# Side-chain changes in a nanobody designed against a Methylotenera phosphopantetheine-binding protein

Target, a phosphopantetheine-binding protein from Methylotenera (possibly one domain of it): MTINEKKIPSVEEVSNALAKMIADKMEIDITTVLPESNLQELGLDSLDTFDIIFSAEDYFKIKVPNDQVKITTLQDVAVLVHQLILSQKS

Starting nanobody (VHH): QVQLVETGGGLVQPGGSLRLSCAASGFNFKYSLMGWARQVPGKGLEWVSYILFLGLTFYQDSVKGRFTISRDNAKSTVYLQMNSLKPEDTAVYYCATIRTDYYSPDVIESWGQGTQVTVSS

The site centres on the target helix spanning Gln75 to Ser87, flanked by the Pro65 to Ile71 loop and a second helix carrying Val11 and Glu12. The nanobody's three binding loops all meet the central helix, with CDR2 also reaching the flanking loop and CDR3 the second helix. Numbering is sequential along each chain and follows no antibody scheme. All structures and binding outcomes are computed predictions; nothing has been measured.

## The central helix and its flanks

The first candidate carries T100D/Y102L. In the starting design, Thr100 rests against target His82, while Tyr102 lies along target Val11 and Glu12 and hydrogen-bonds to them, backbone to backbone. Predicted affinity falls sharply, and no reliable binding pose emerges. A charge at position 100 or the loss of the aromatic ring could be responsible.

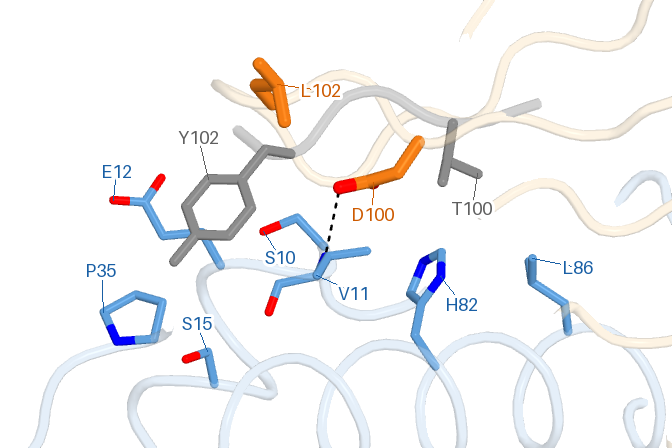
T100D/Y102L near target Val11, Glu12 and His82, with old side chains in gray, new ones in orange and target residues in blue. In every panel, a dashed line is a polar contact in that particular model; the text goes by what most predictions agree on, which may be fewer bonds.

F53H/T100V is also made from the starting design. Phe53 contacts target Asp76 and Val79 and hydrogen-bonds through its backbone to target Gln83; Thr100 meets target His82. The pair is predicted to stabilize the complex and becomes the best design so far. His53 keeps the old contacts and adds a hydrogen bond to target Asp76, which binder Leu54 now also touches. Val100 stays against target His82. Histidine plausibly suits this partly polar spot because its ring can both pack and donate a hydrogen bond, although valine may share the credit.

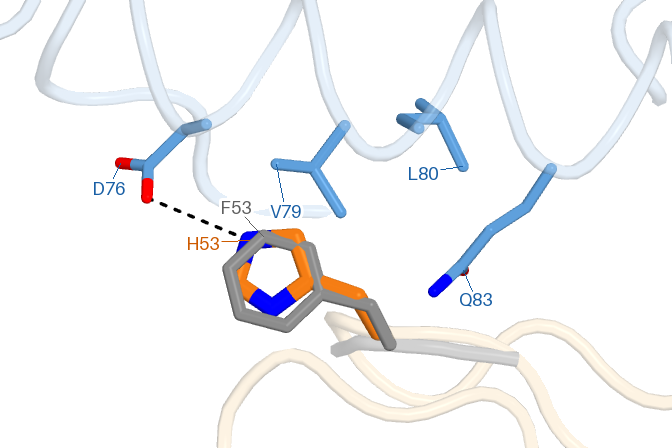
F53H beside target Asp76, Val79, Leu80 and Gln83.

L54R/V107F replaces Leu54, which sits among target Val69, Asp76 and Leu80, and Val107, which touches target Leu86. The combination is predicted to be strongly deleterious. The nanobody cannot be placed with confidence, perhaps because both replacements are bulkier and arginine brings charge to a largely nonpolar patch.

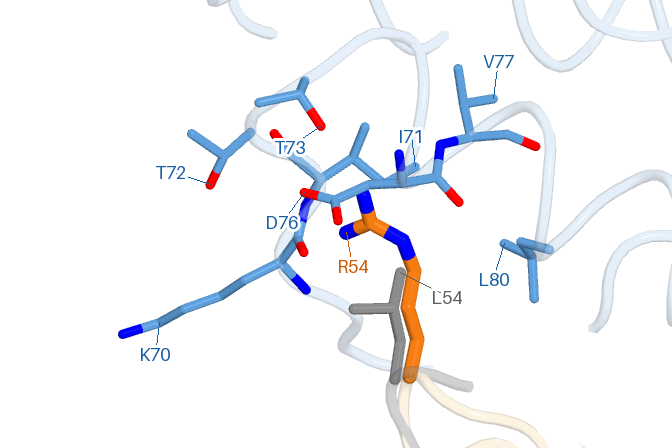
L54R overlaid on the earlier design's pose, near target Ile71, Asp76 and Leu80.

In L56I/S104N, the original Leu56 contacts target Pro65, Asp67 and Leu80, and Ser104 grazes target Ser10. Predicted affinity falls. Ile56 retains the leucine's partners and adds target Val69, while Asn104 remains peripheral, so the contacts do not explain the loss.

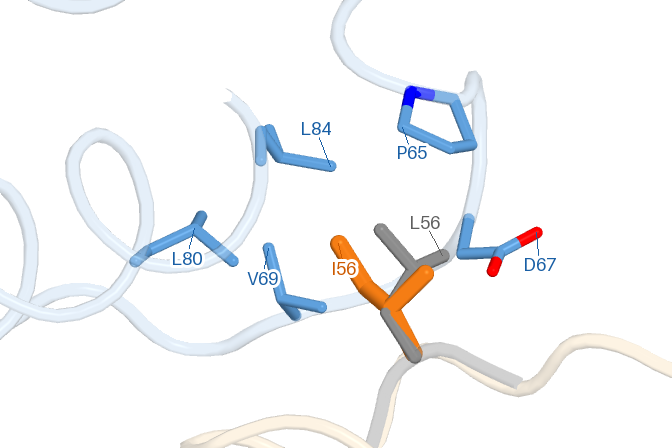
L56I among target Pro65, Asp67, Val69, Leu80 and Leu84.

H53F/Y103P alters His53, the hydrogen-bond partner of target Asp76, and Tyr103, which leans on target Glu12. It is predicted to destabilize the complex severely, leaving no dependable pose. Since the starting design accommodates Phe53, suspicion falls on proline, which could distort the backbone beside binder Tyr102.

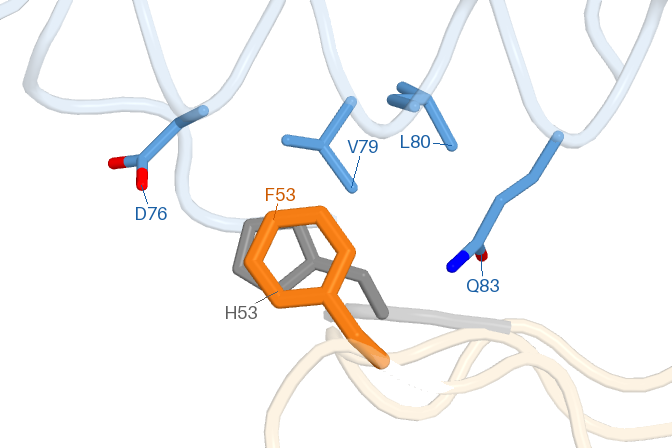
H53F with target Asp76, Val79, Leu80 and Gln83.

## The rim and centre of the CDR2 surface

T57P/R99Q changes Thr57 in CDR2 and Arg99 in CDR3, neither of which touches the target consistently. Predicted affinity rises, and both changes join F53H/T100V in the best design so far. Pro57 only brushes target Asp67 and Gln99 finds no lasting partner, but binder His53 now reaches target Leu80. The benefit may be indirect, with proline stiffening CDR2 or the loss of arginine's charge altering CDR3.

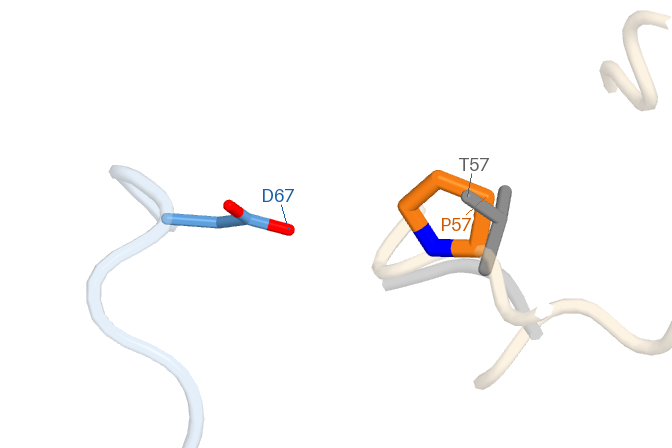
T57P next to target Asp67.

The next candidate is L56I/Y103F. Leu56 now lies against target Pro65 and Asp67, and Tyr103 against target Glu12. The pair is predicted to be neutral and is not carried forward. Ile56 again adds target Val69, and Phe103 keeps the tyrosine's contact, suggesting that the hydroxyl is dispensable. The earlier loss with L56I may therefore reflect S104N or the different background.

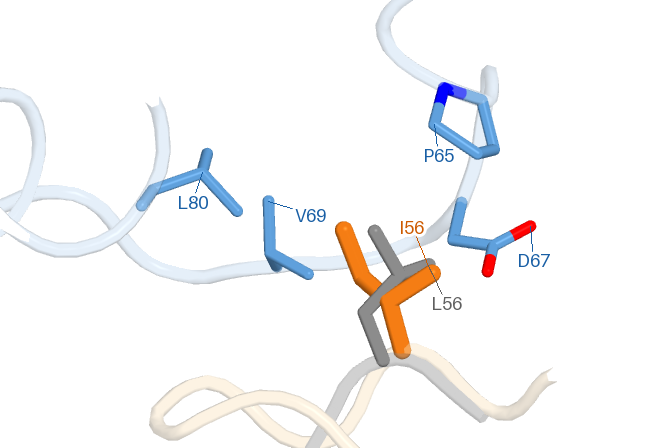
L56I beside target Pro65, Asp67, Val69 and Leu80.

H53F/V100T restores two starting residues. His53 contacts target Asp76, Val79 and Leu80 and hydrogen-bonds to the Asp76 backbone; Val100 touches target His82. The reversal is predicted to be deleterious. Phe53 cannot form that bond, and neither it nor binder Leu54 reaches target Leu80, whereas Thr100 still meets target His82. This points to position 53 without isolating it.

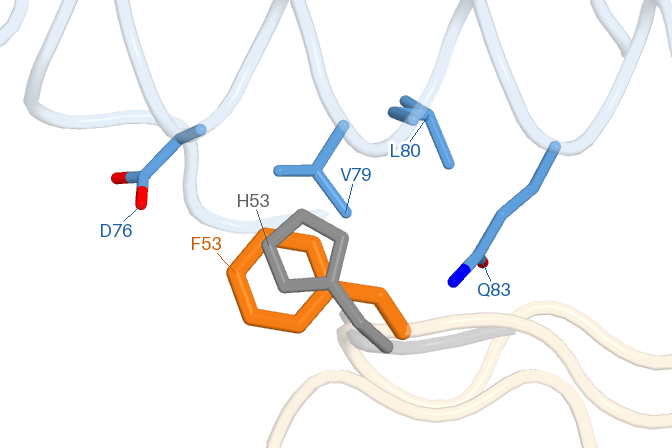
H53F against the target helix at Asp76, Val79, Leu80 and Gln83.

S32G/L54N changes Ser32, in marginal contact with target Gln83, and Leu54, nestled against target Val69, Asp76 and Leu80. Predicted affinity falls steeply, and the bound arrangement becomes uncertain. Asparagine is probably a poor substitute for leucine between nonpolar side chains, and glycine may also loosen CDR1.

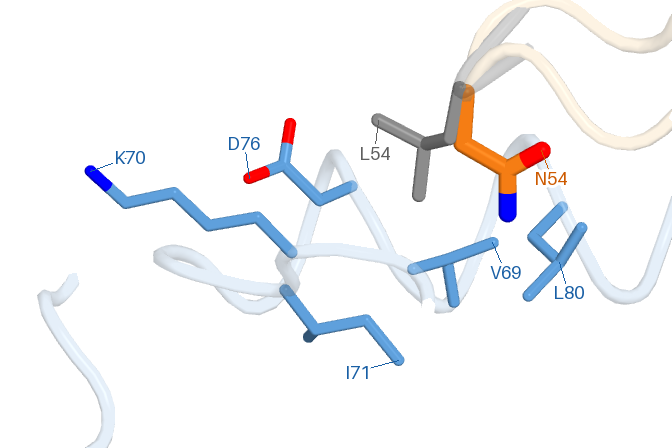
L54N superimposed on the earlier design's pose, near target Val69, Asp76 and Leu80.

## CDR1 and CDR3 along the target helices

Y31R/P105G replaces Tyr31, which covers target Gln75 and Val79, and Pro105, which skims target Ile8, Pro9 and Ser10. It is predicted to destabilize the complex. Arg31 gains a hydrogen bond to target Gln75 and a salt bridge to target Asp76, and binder His53 adds a hydrogen bond to the target's Leu80 backbone. However, Arg31 leaves target Val79, and Gly105 grazes only target Ser10. Lost nonpolar packing or a more flexible CDR3 may outweigh the polar gains.

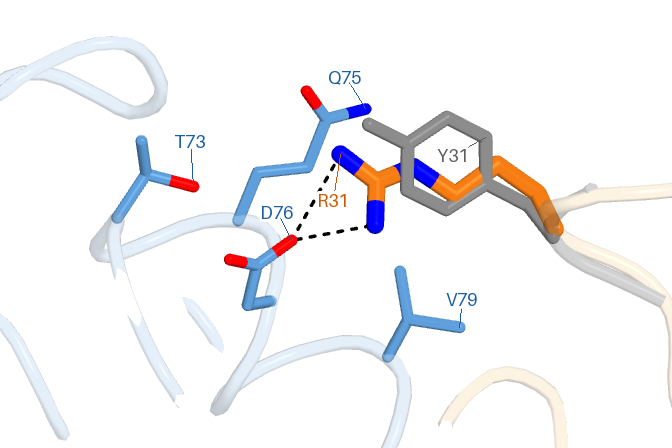
Y31R with target Thr73, Gln75, Asp76 and Val79.

H53F/P105S exchanges the histidine bonded to target Asp76 and the proline near target Ile8. Predicted affinity falls. Ser105 hydrogen-bonds to the target's Ile8 backbone and Phe53 still lies on the central helix, but the histidine's bond is gone. Binder Tyr31 also loses target Gln75, and binder Leu54 loses target Leu80. A new bond at the edge apparently fails to offset these central losses.

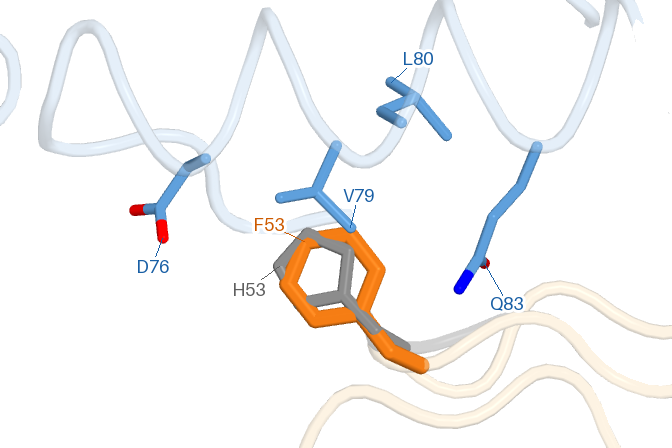
H53F facing target Asp76, Val79, Leu80 and Gln83.

L33A/I98L involves Leu33, which presses on target Gln83, and Ile98, which lightly touches target Leu86. The candidate is predicted to be highly deleterious and yields no trustworthy pose. Alanine may leave a gap over the central helix, though altered branching at position 98 could also disturb the base of CDR3.

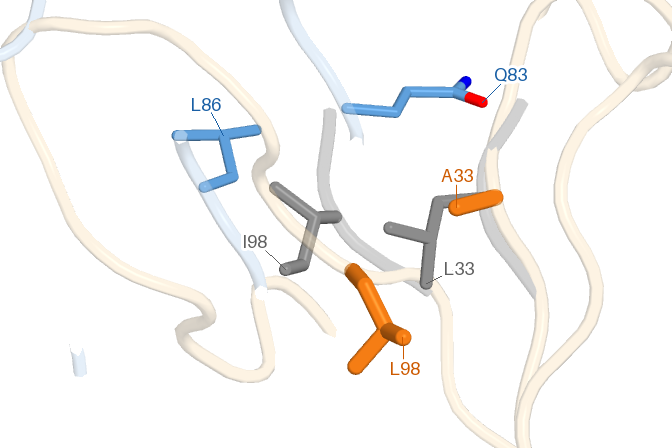
L33A/I98L laid onto the earlier design's pose, with target Gln83 and Leu86.

In Y31W/V107D, the outgoing Tyr31 contacts target Gln75 and Val79, and Val107 contacts target Leu86. Predicted affinity falls by a wide margin. Trp31 preserves the tyrosine's contacts, but Asp107 leaves target Leu86 to hydrogen-bond with target His82. Binder Tyr102 loses its backbone bonds to target Val11 and Glu12 while picking up target Ser15 and Pro35, and binder Tyr103 parts from target Glu12. The likely cost is this rearrangement of CDR3, more plausibly driven by aspartate than by tryptophan.

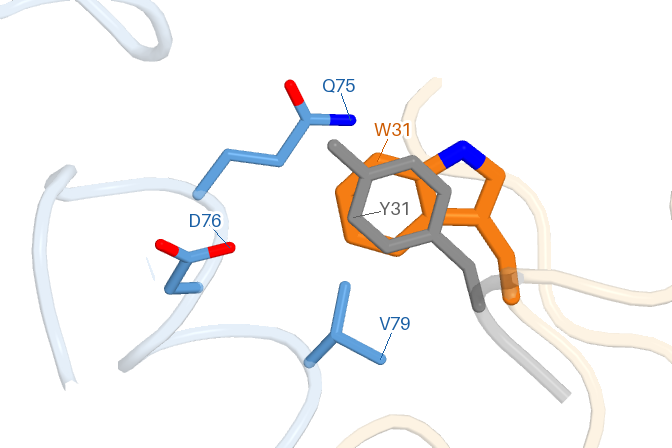
Y31W beside target Gln75, Asp76 and Val79.

## The surface around target Leu80 and Gln83

H53F/P57A changes His53, bonded to the target's Asp76 backbone, and Pro57, just within reach of target Asp67. The pair is predicted to destabilize the complex. The side-chain hydrogen bond disappears, binder Phe53 and Leu54 both miss target Leu80, and Ala57 has no persistent contact. These losses resemble those with H53F/V100T, although removing proline's rigidity may contribute.

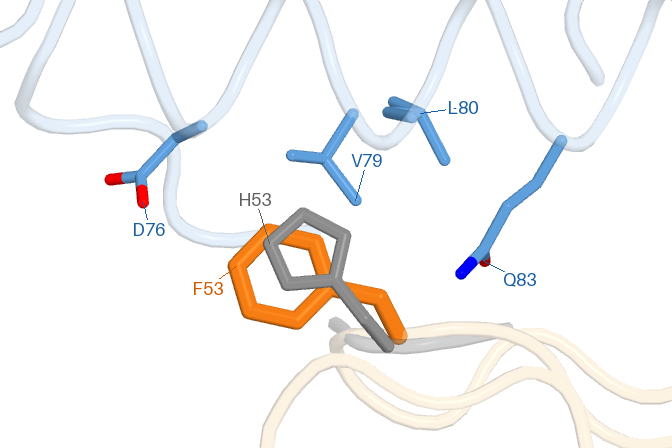
H53F alongside target Asp76, Val79, Leu80 and Gln83.

H53F/I98R replaces the same histidine together with Ile98, at the fringe of target Leu86. It is predicted to be severely deleterious, with no well-defined pose. Other Phe53 designs retain a pose, so a long, charged side chain at the base of CDR3 is the likelier cause.

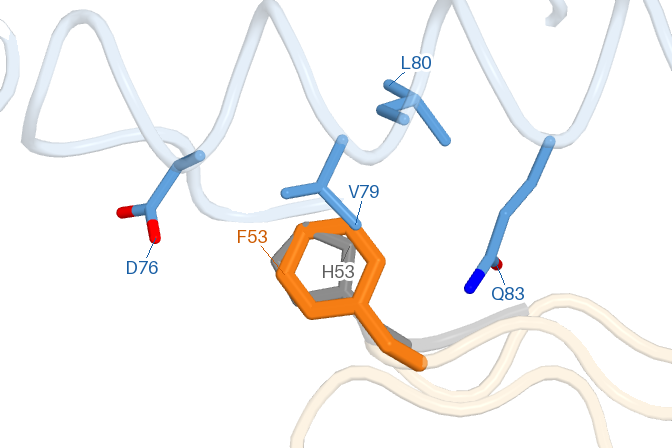
H53F near target Asp76, Val79, Leu80 and Gln83.

L52N/H53F alters neighbours: Leu52 spans target Leu80, Gln83 and Leu84, and His53 covers target Asp76, Val79 and Leu80. Predicted affinity falls greatly. Asn52 retains only target Gln83, Phe53 loses target Asp76, and binder Tyr31 loses target Gln75. A small polar amide seems unable to cover the target leucines, probably compounding the loss of histidine.

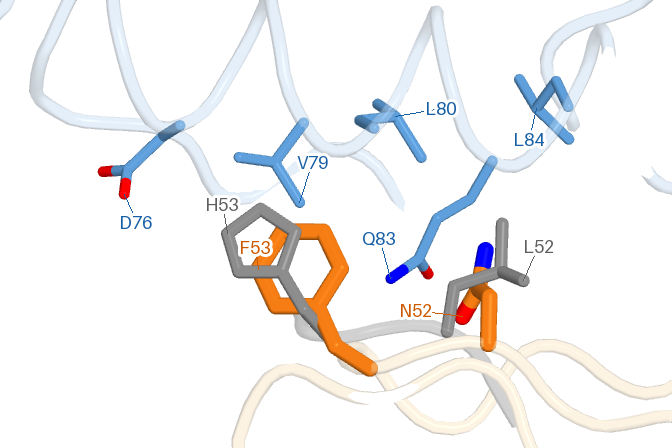
L52N/H53F with target Asp76, Val79, Leu80, Gln83 and Leu84.

L33Q/D101L replaces Leu33, against target Gln83, and Asp101, which scarcely meets target Val11. It is predicted to destabilize the complex strongly, and the pose is too uncertain to assign contacts. As with L33A, lost leucine packing is a possible cause, but Asp101 might also help shape CDR3.

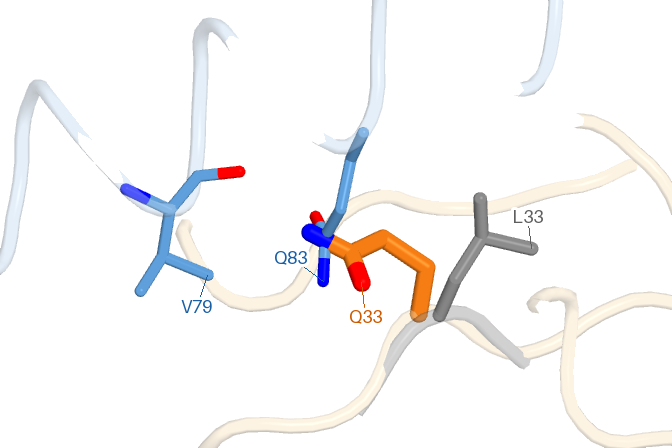
L33Q placed on the earlier design's pose, near target Val79 and Gln83.

## The interface as a whole

The best design overall carries F53H/T57P/R99Q/T100V. Its predicted affinity is far above that of the starting design, and its interface is modelled with confidence.

Final nanobody: QVQLVETGGGLVQPGGSLRLSCAASGFNFKYSLMGWARQVPGKGLEWVSYILHLGLPFYQDSVKGRFTISRDNAKSTVYLQMNSLKPEDTAVYYCATIQVDYYSPDVIESWGQGTQVTVSS

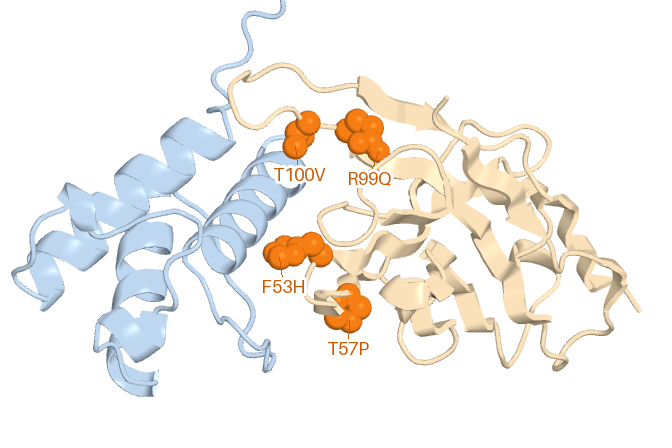
The final complex, with the target in pale blue, the binder in pale orange and side chains that differ from the start as orange spheres.

The predictions favor a largely nonpolar cover over the central helix and adjacent loop. Binder Leu52, Leu54 and Phe58 together cover target Val69, Leu80 and Leu84, while binder Leu33 and Tyr50 meet target Gln83 and Ser87, respectively. At binder position 53, the preference appears to be histidine, which both packs and hydrogen-bonds to target Asp76. An aromatic residue at 31 maintains contact with target Val79, and the backbones at 31 and 53 bond to target Gln83.

In CDR3, the predictions favor valines at 100 and 107 against target His82 and Leu86, with Tyr102 held against the backbone of target Val11 and Glu12. Binder Pro57 and Gln99 are favored as a pair despite little direct contact. Position 103 seems to accept tyrosine or phenylalanine, and isoleucine at 56 offers no evident advantage.

Because every candidate carries two changes, these preferences remain inferences. The predictions disfavor candidates that shrink the binder's leucine at 33, put polar residues at 33, 52 or 54, add charge at 98, 100 or 107, or place proline at 103. They also suggest avoiding new hydrogen bonds or salt bridges that come at the expense of existing nonpolar packing or backbone pairing.